The starting design is a 65-residue, three-helix minibinder modelled against a putative purine phosphoribosyltransferase related protein from Prochlorococcus.

Target sequence: MNKLSWIEFDECINSIHNQCKNKKFEGVYGFPRGGLCLAVALSHSLELPLLEEPKNNSLIIDDIYDTGYTLEKIKHIKGSETHVWVSKKKPTWWNSYRYIEDNEWIIFPWESVNAANKDRDLFYKSR

Starting binder sequence: MTPEQRAAVEVLIDYILLRAGKPRKGAKISEEELTEERADRGAEGFDEALRENPDEAEELIRSML

Binder helix 1 lies along target W6, F9, C37, V40 and A41, with binder R19 forming a salt bridge to target D10. Helix 2 faces target R33 and the loop around W110, while helix 3 and the C-terminus cover target P32, L36 and L50. All structures are computed, and every statement about binding is a prediction from the modelled interface, not a measurement. Each step mutates the reference, the best binder so far.

The first step, A43W, leaves predicted affinity about the same and is not kept. The binder's alanine touches target S112, whereas tryptophan reaches target R33, W110 and E111. Binder L12 and F46 lose target W110, however, and binder D47 loses a backbone hydrogen bond, so gains and losses may cancel.

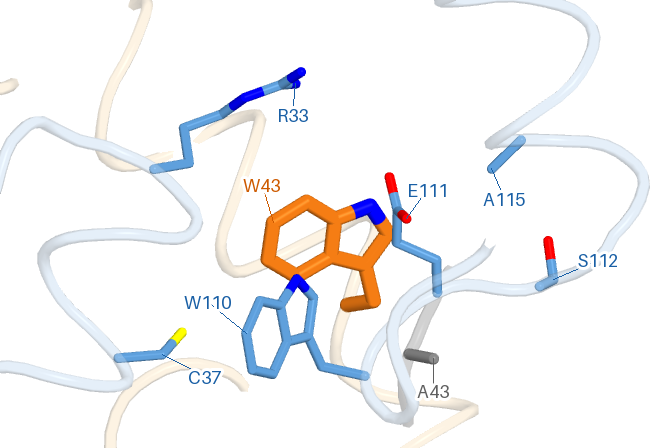
Binder A43W near target R33, W110, E111 and S112, with the old side chain gray, the new one orange and target residues blue. Throughout, dashed lines are the polar contacts of just the one model drawn; the text goes by what most predictions agree on, which may be fewer bonds.

With E58P, the modelled interaction gets stronger, and this variant becomes the reference. The helix 3 glutamate lies against target P32, while proline meets target L36. A compact nonpolar ring plausibly suits this hydrophobic patch better than a carboxylate, even though binder R62 loses its hydrogen bond to the target L51 backbone.

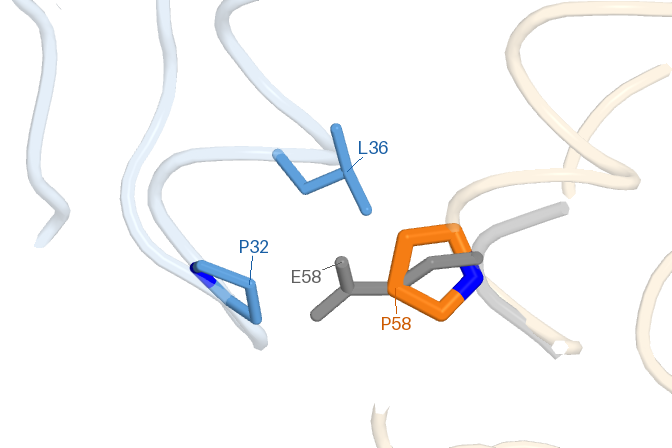
Binder E58P beside target P32 and L36.

E44T with R62E scores far below the reference and yields no reliable bound structure. In the reference, binder E44 touches target S112, and binder R62 rests on target L50 and E52. Placing a negative charge beside target E52 may cause repulsion, but neither mutation is tested alone.

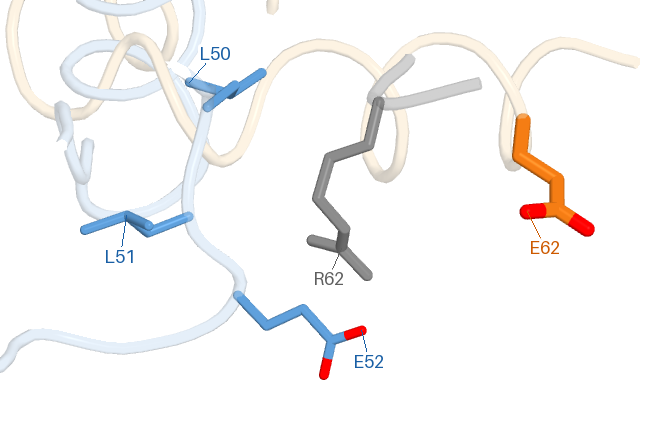
Binder R62E, overlaid on the earlier pose, near target L50, L51 and E52.

D47F and L65V together decrease predicted affinity. Phenylalanine contacts target R33 and E111 but cannot make the aspartate's salt bridge to R33 or its hydrogen bond to the target S112 backbone. Valine retains target V40 and L50, making the lost polar bonds the likelier cause.

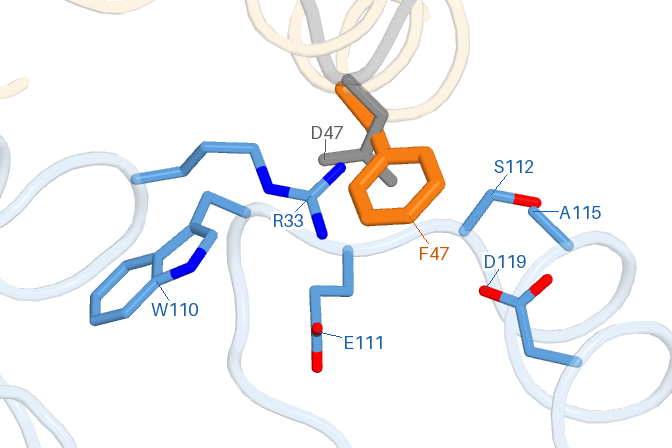
Binder D47F near target R33, E111 and S112.

The combination of P23R, D47N and E59R is predicted to be helpful, and all are carried forward. Binder N47 gives up the salt bridge but stays against target R33, and its backbone hydrogen-bond partner changes from target S112 to W110. A neutral amide may suit this loop, although binder positions 23 and 59, which make no lasting target contact, could contribute through charge or folding.

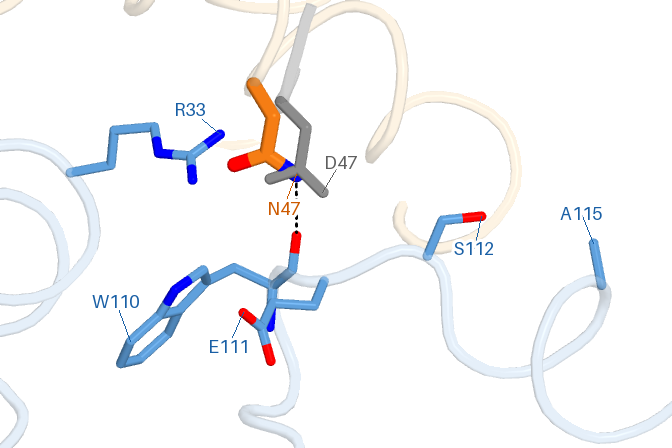
Binder D47N near target R33, W110 and S112.

Y15V, D40E and I61K give a much poorer predicted binder that the model cannot place with confidence. Binder Y15 normally covers target W6, D40 grazes target W6 and P109, and I61 sits on target L36. Removing an aromatic ring and putting a charge against leucine could both be costly.

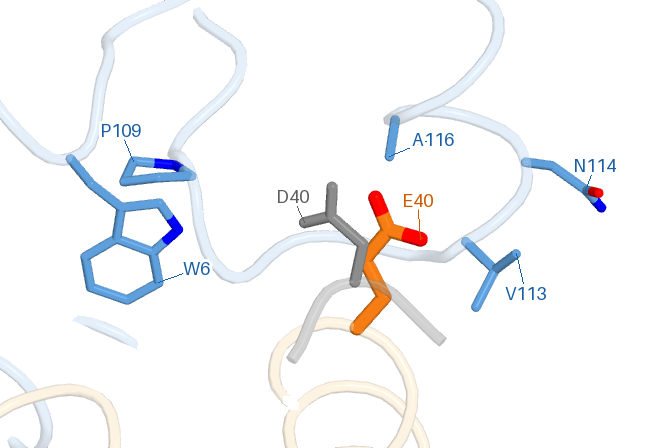
Binder D40E near target W6 and P109.

Predicted affinity falls sharply with A43S and L50P, and the binding mode becomes uncertain. Binder A43 only brushes the target W110 loop, whereas binder L50 lies against target R33. Proline within helix 2 probably disrupts the backbone, though a cost from serine cannot be excluded.

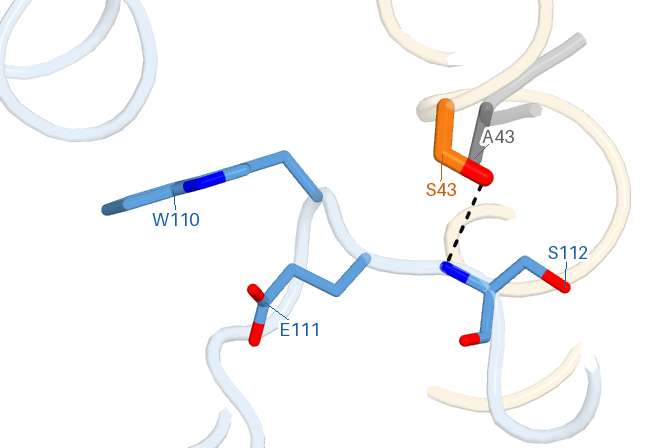
Binder A43S beside target W110, E111 and S112.

I16L with R19L makes the modelled interaction much weaker. Leucine at binder position 16 keeps most of the isoleucine's contacts but loses target A41. At position 19, leucine touches target W6 and F9 but forfeits the salt bridge to D10 and the hydrogen bond to the W6 backbone. A new hydrogen bond from binder D40 to target W6 apparently does not compensate.

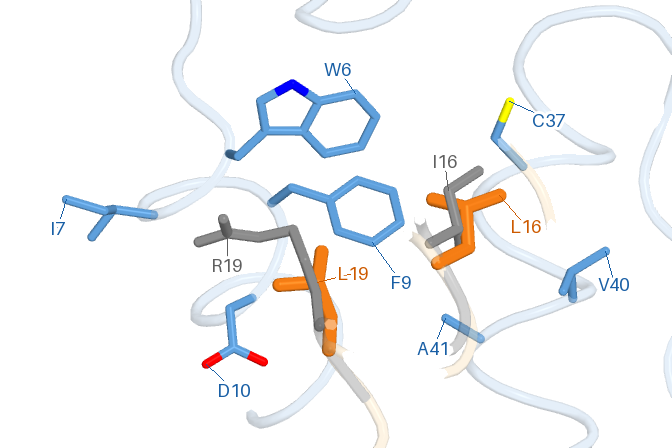
Binder I16L and R19L near target W6, F9, D10 and A41.

L12W, R19V and E36V are jointly predicted to be very harmful, leaving no dependable pose. All the original side chains contact target W6. Tryptophan may crowd that site, and valine cannot reproduce the polar bonds of binder R19.

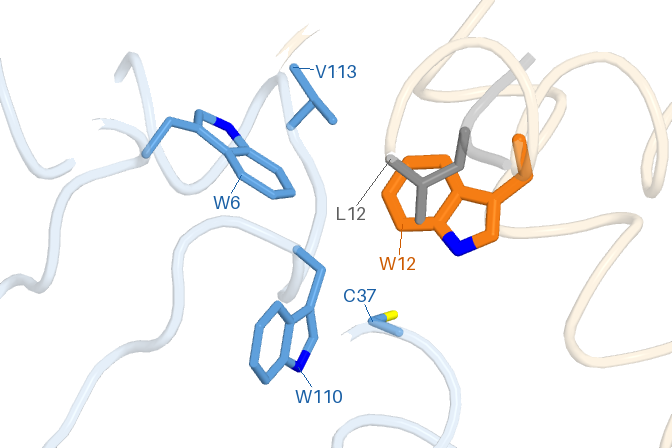
Binder L12W near target W6, C37 and W110.

Y15K with E36F likewise scores far below the reference, with no convincing placement. Binder Y15 and E36 both rest on target W6, and moving the aromatic ring from one position to the other does not appear to preserve that fit.

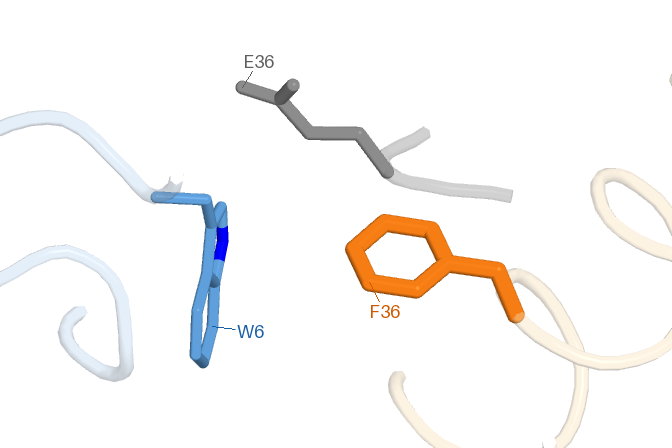
Binder E36F, overlaid on the earlier pose, beside target W6.

For E44L and L65F, predicted affinity decreases greatly. Binder position 44 still only skims target S112, while the terminal phenylalanine keeps target V40 and L50 and adds H44. These contacts do not explain the decline.

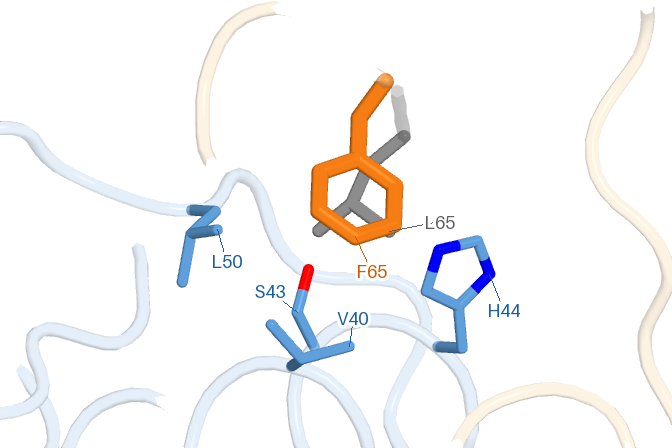
Binder L65F near target V40, H44 and L50.

L12F alone produces a far poorer predicted binder. The helix 1 leucine contacts target W6; phenylalanine also reaches target W110, and binder A20 gains target H44. Nothing in these contacts accounts for the result, but the ring may be too bulky for the space beside the tryptophans.

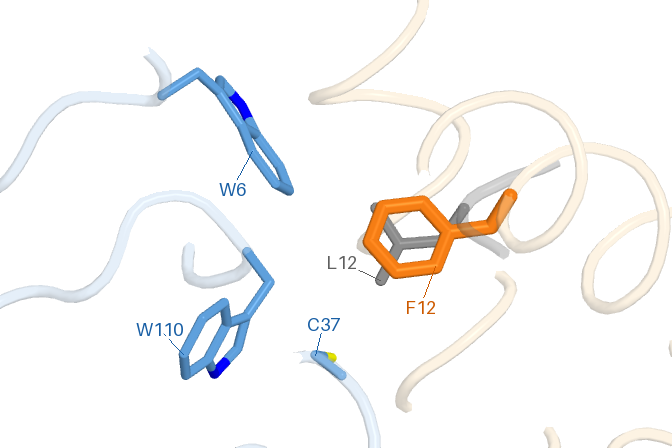
Binder L12F near target W6, C37 and W110.

The modelled interaction becomes far weaker with D40S, L50N and L65I. Binder position 40 no longer grazes target W6, position 50 leaves target R33, and position 65 leaves target V40. The binder shifts, separating its F46 from target C37 and breaking the hydrogen bond from its N47 to target W110, which suggests that helix 2 is poorly seated.

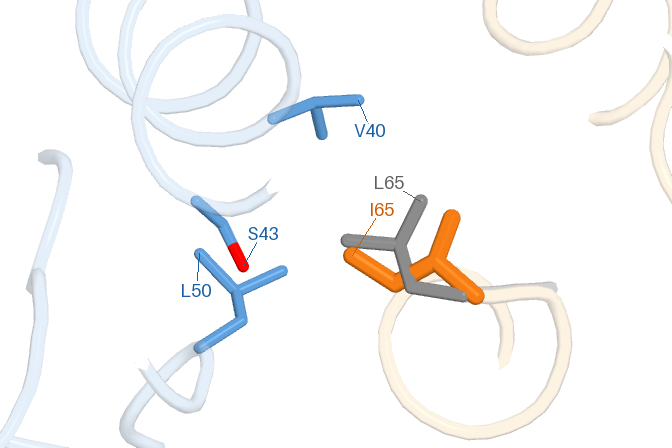
Binder L65I near target V40, S43 and L50.

R19L paired with L50Q scores well below the reference, a large drop. Glutamine maintains the contact with target R33, but binder L19 again lacks the bonds to target D10 and the W6 backbone, and binder K22 leaves target H44. The recurring loss points to the arginine's importance without isolating it.

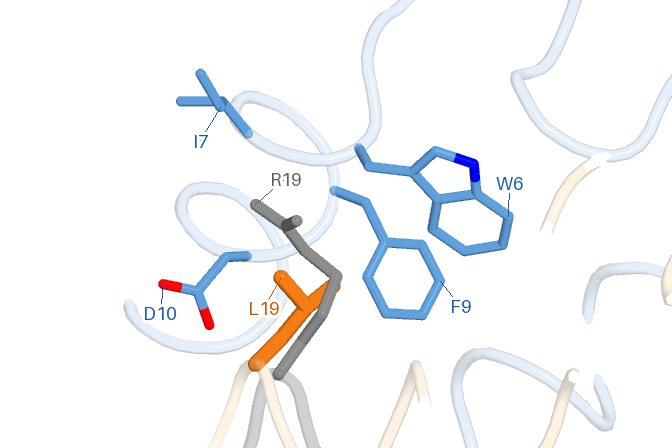
Binder R19L near target W6, F9 and D10.

Y15A, A43V and F46M sharply decrease predicted affinity, and no trustworthy complex emerges. The mutations remove the binder's aromatic rings from target W6 and C37 and put valine, a weaker helix former than alanine, beside the target W110 loop. Any of these could contribute.

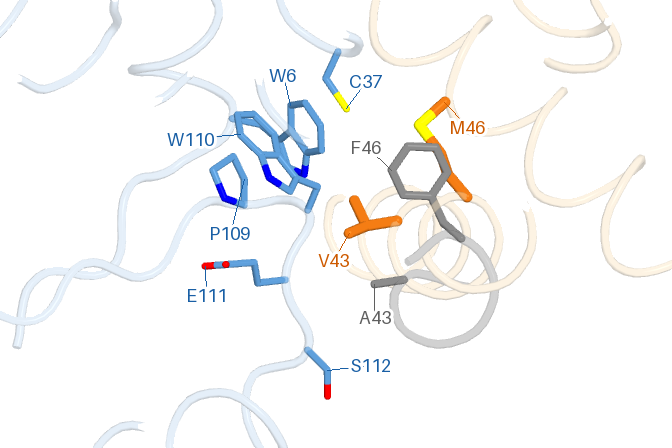
Binder A43V and F46M near target C37, W110, E111 and S112.

I61Y by itself is predicted to be highly harmful, leaving the binder's position unresolved. The helix 3 isoleucine sits against target L36, and a larger ring with a polar hydroxyl probably fits this nonpolar site badly.

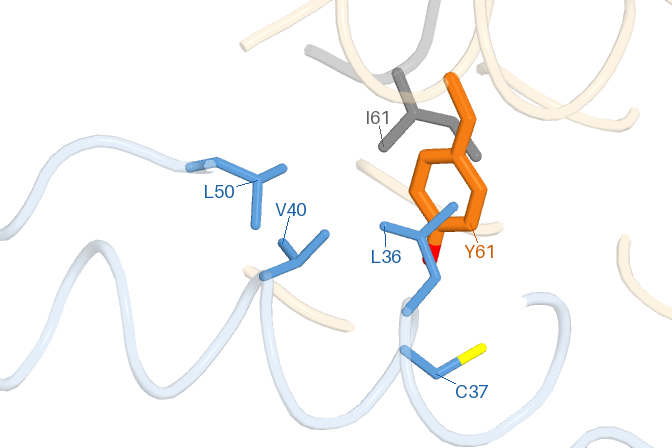
Binder I61Y near target L36, V40 and L50.

L65G is predicted to be harmless but brings no clear gain, so the reference stays. Glycine gives up the leucine's contacts with target V40 and L50, while binder F46 regains target W110 and binder R62 regains its hydrogen bond to the target L51 backbone. The terminal side chain therefore seems dispensable.

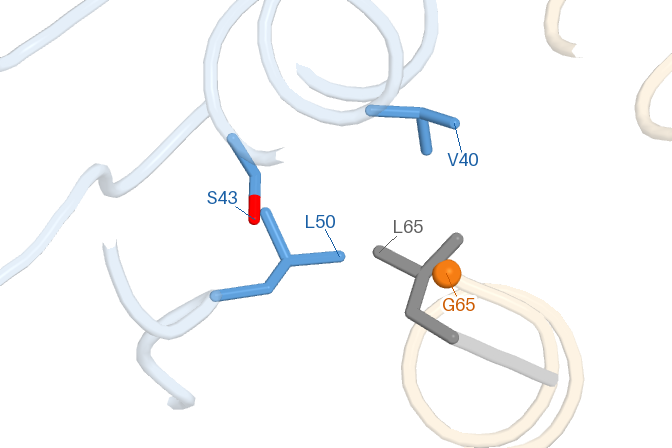
Binder L65G near target V40, S43 and L50.

G42A with M64L increases predicted affinity, and both enter the reference. Neither binder position has a persistent target contact before or after, so the interface offers no direct explanation. Alanine may stabilize helix 2 relative to glycine, and leucine may improve the binder's internal packing.

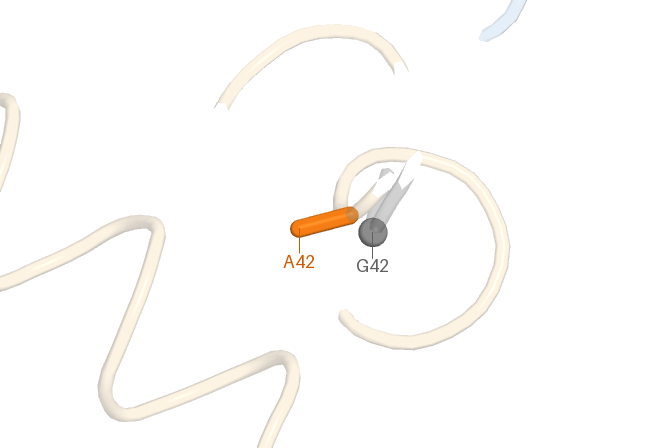
Binder G42A, with no target residue close enough to be drawn.

D40F, P58Y and L65Q give a poorer predicted binder. Tyrosine extends the proline's contact with target L36 to Y29, P32 and E52 and hydrogen-bonds to the target L51 backbone. Phenylalanine only brushes target E111 instead of W6 and P109, and glutamine loses target V40. The wider footprint brings no net benefit, and the responsible mutation is unclear.

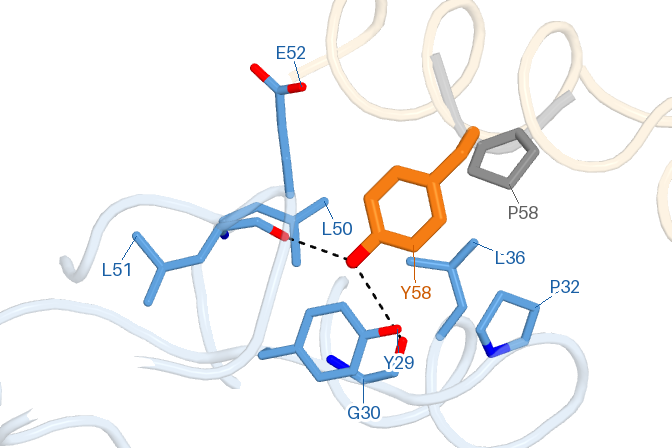
Binder P58Y near target Y29, P32, L36, L51 and E52.

The best design carries P23R, G42A, D47N, E58P, E59R and M64L. It scores far above the starting design, and its interface is modelled with confidence.

Final binder sequence: MTPEQRAAVEVLIDYILLRAGKRRKGAKISEEELTEERADRAAEGFNEALRENPDEAPRLIRSLL

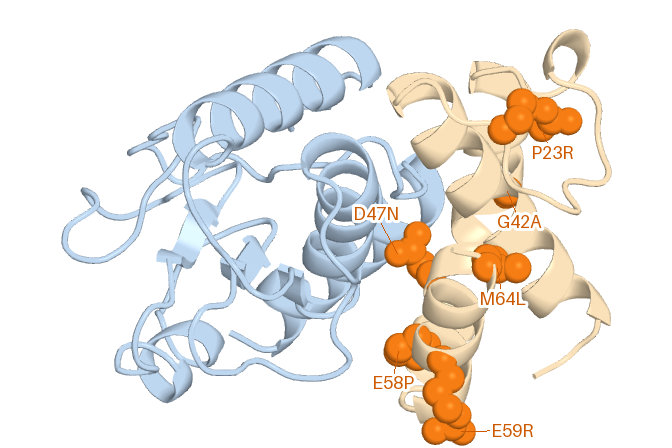
The final complex, with the target pale blue, the binder pale orange and side chains that differ from the start as orange spheres.

The predictions favor a closely fitted hydrophobic core with specific polar bonds at its edges. On helix 1, this means leucine at binder position 12 and tyrosine at 15 against target W6, isoleucine at 16 across target W6, F9, C37, V40 and A41, and arginine at 19 to reach target D10. On helix 2, it means phenylalanine at 46 on target C37, asparagine at 47 hydrogen-bonding to target R33 and the W110 backbone, and leucine at 50 against target R33. On helix 3, compact nonpolar P58 and I61 suit target L36, with binder R62 beside target E52. Helix-friendly residues away from the interface may also help.

The clearest things to avoid are aromatic rings at binder positions 12 and 61, where single mutations greatly decrease predicted affinity. Combined mutations also argue, less directly, against replacing binder Y15 or R19, putting proline within helix 2, or placing an acid at position 62. Binder position 43 tolerates tryptophan and position 65 tolerates glycine, but added bulk and extra contacts do not by themselves make a better predicted binder.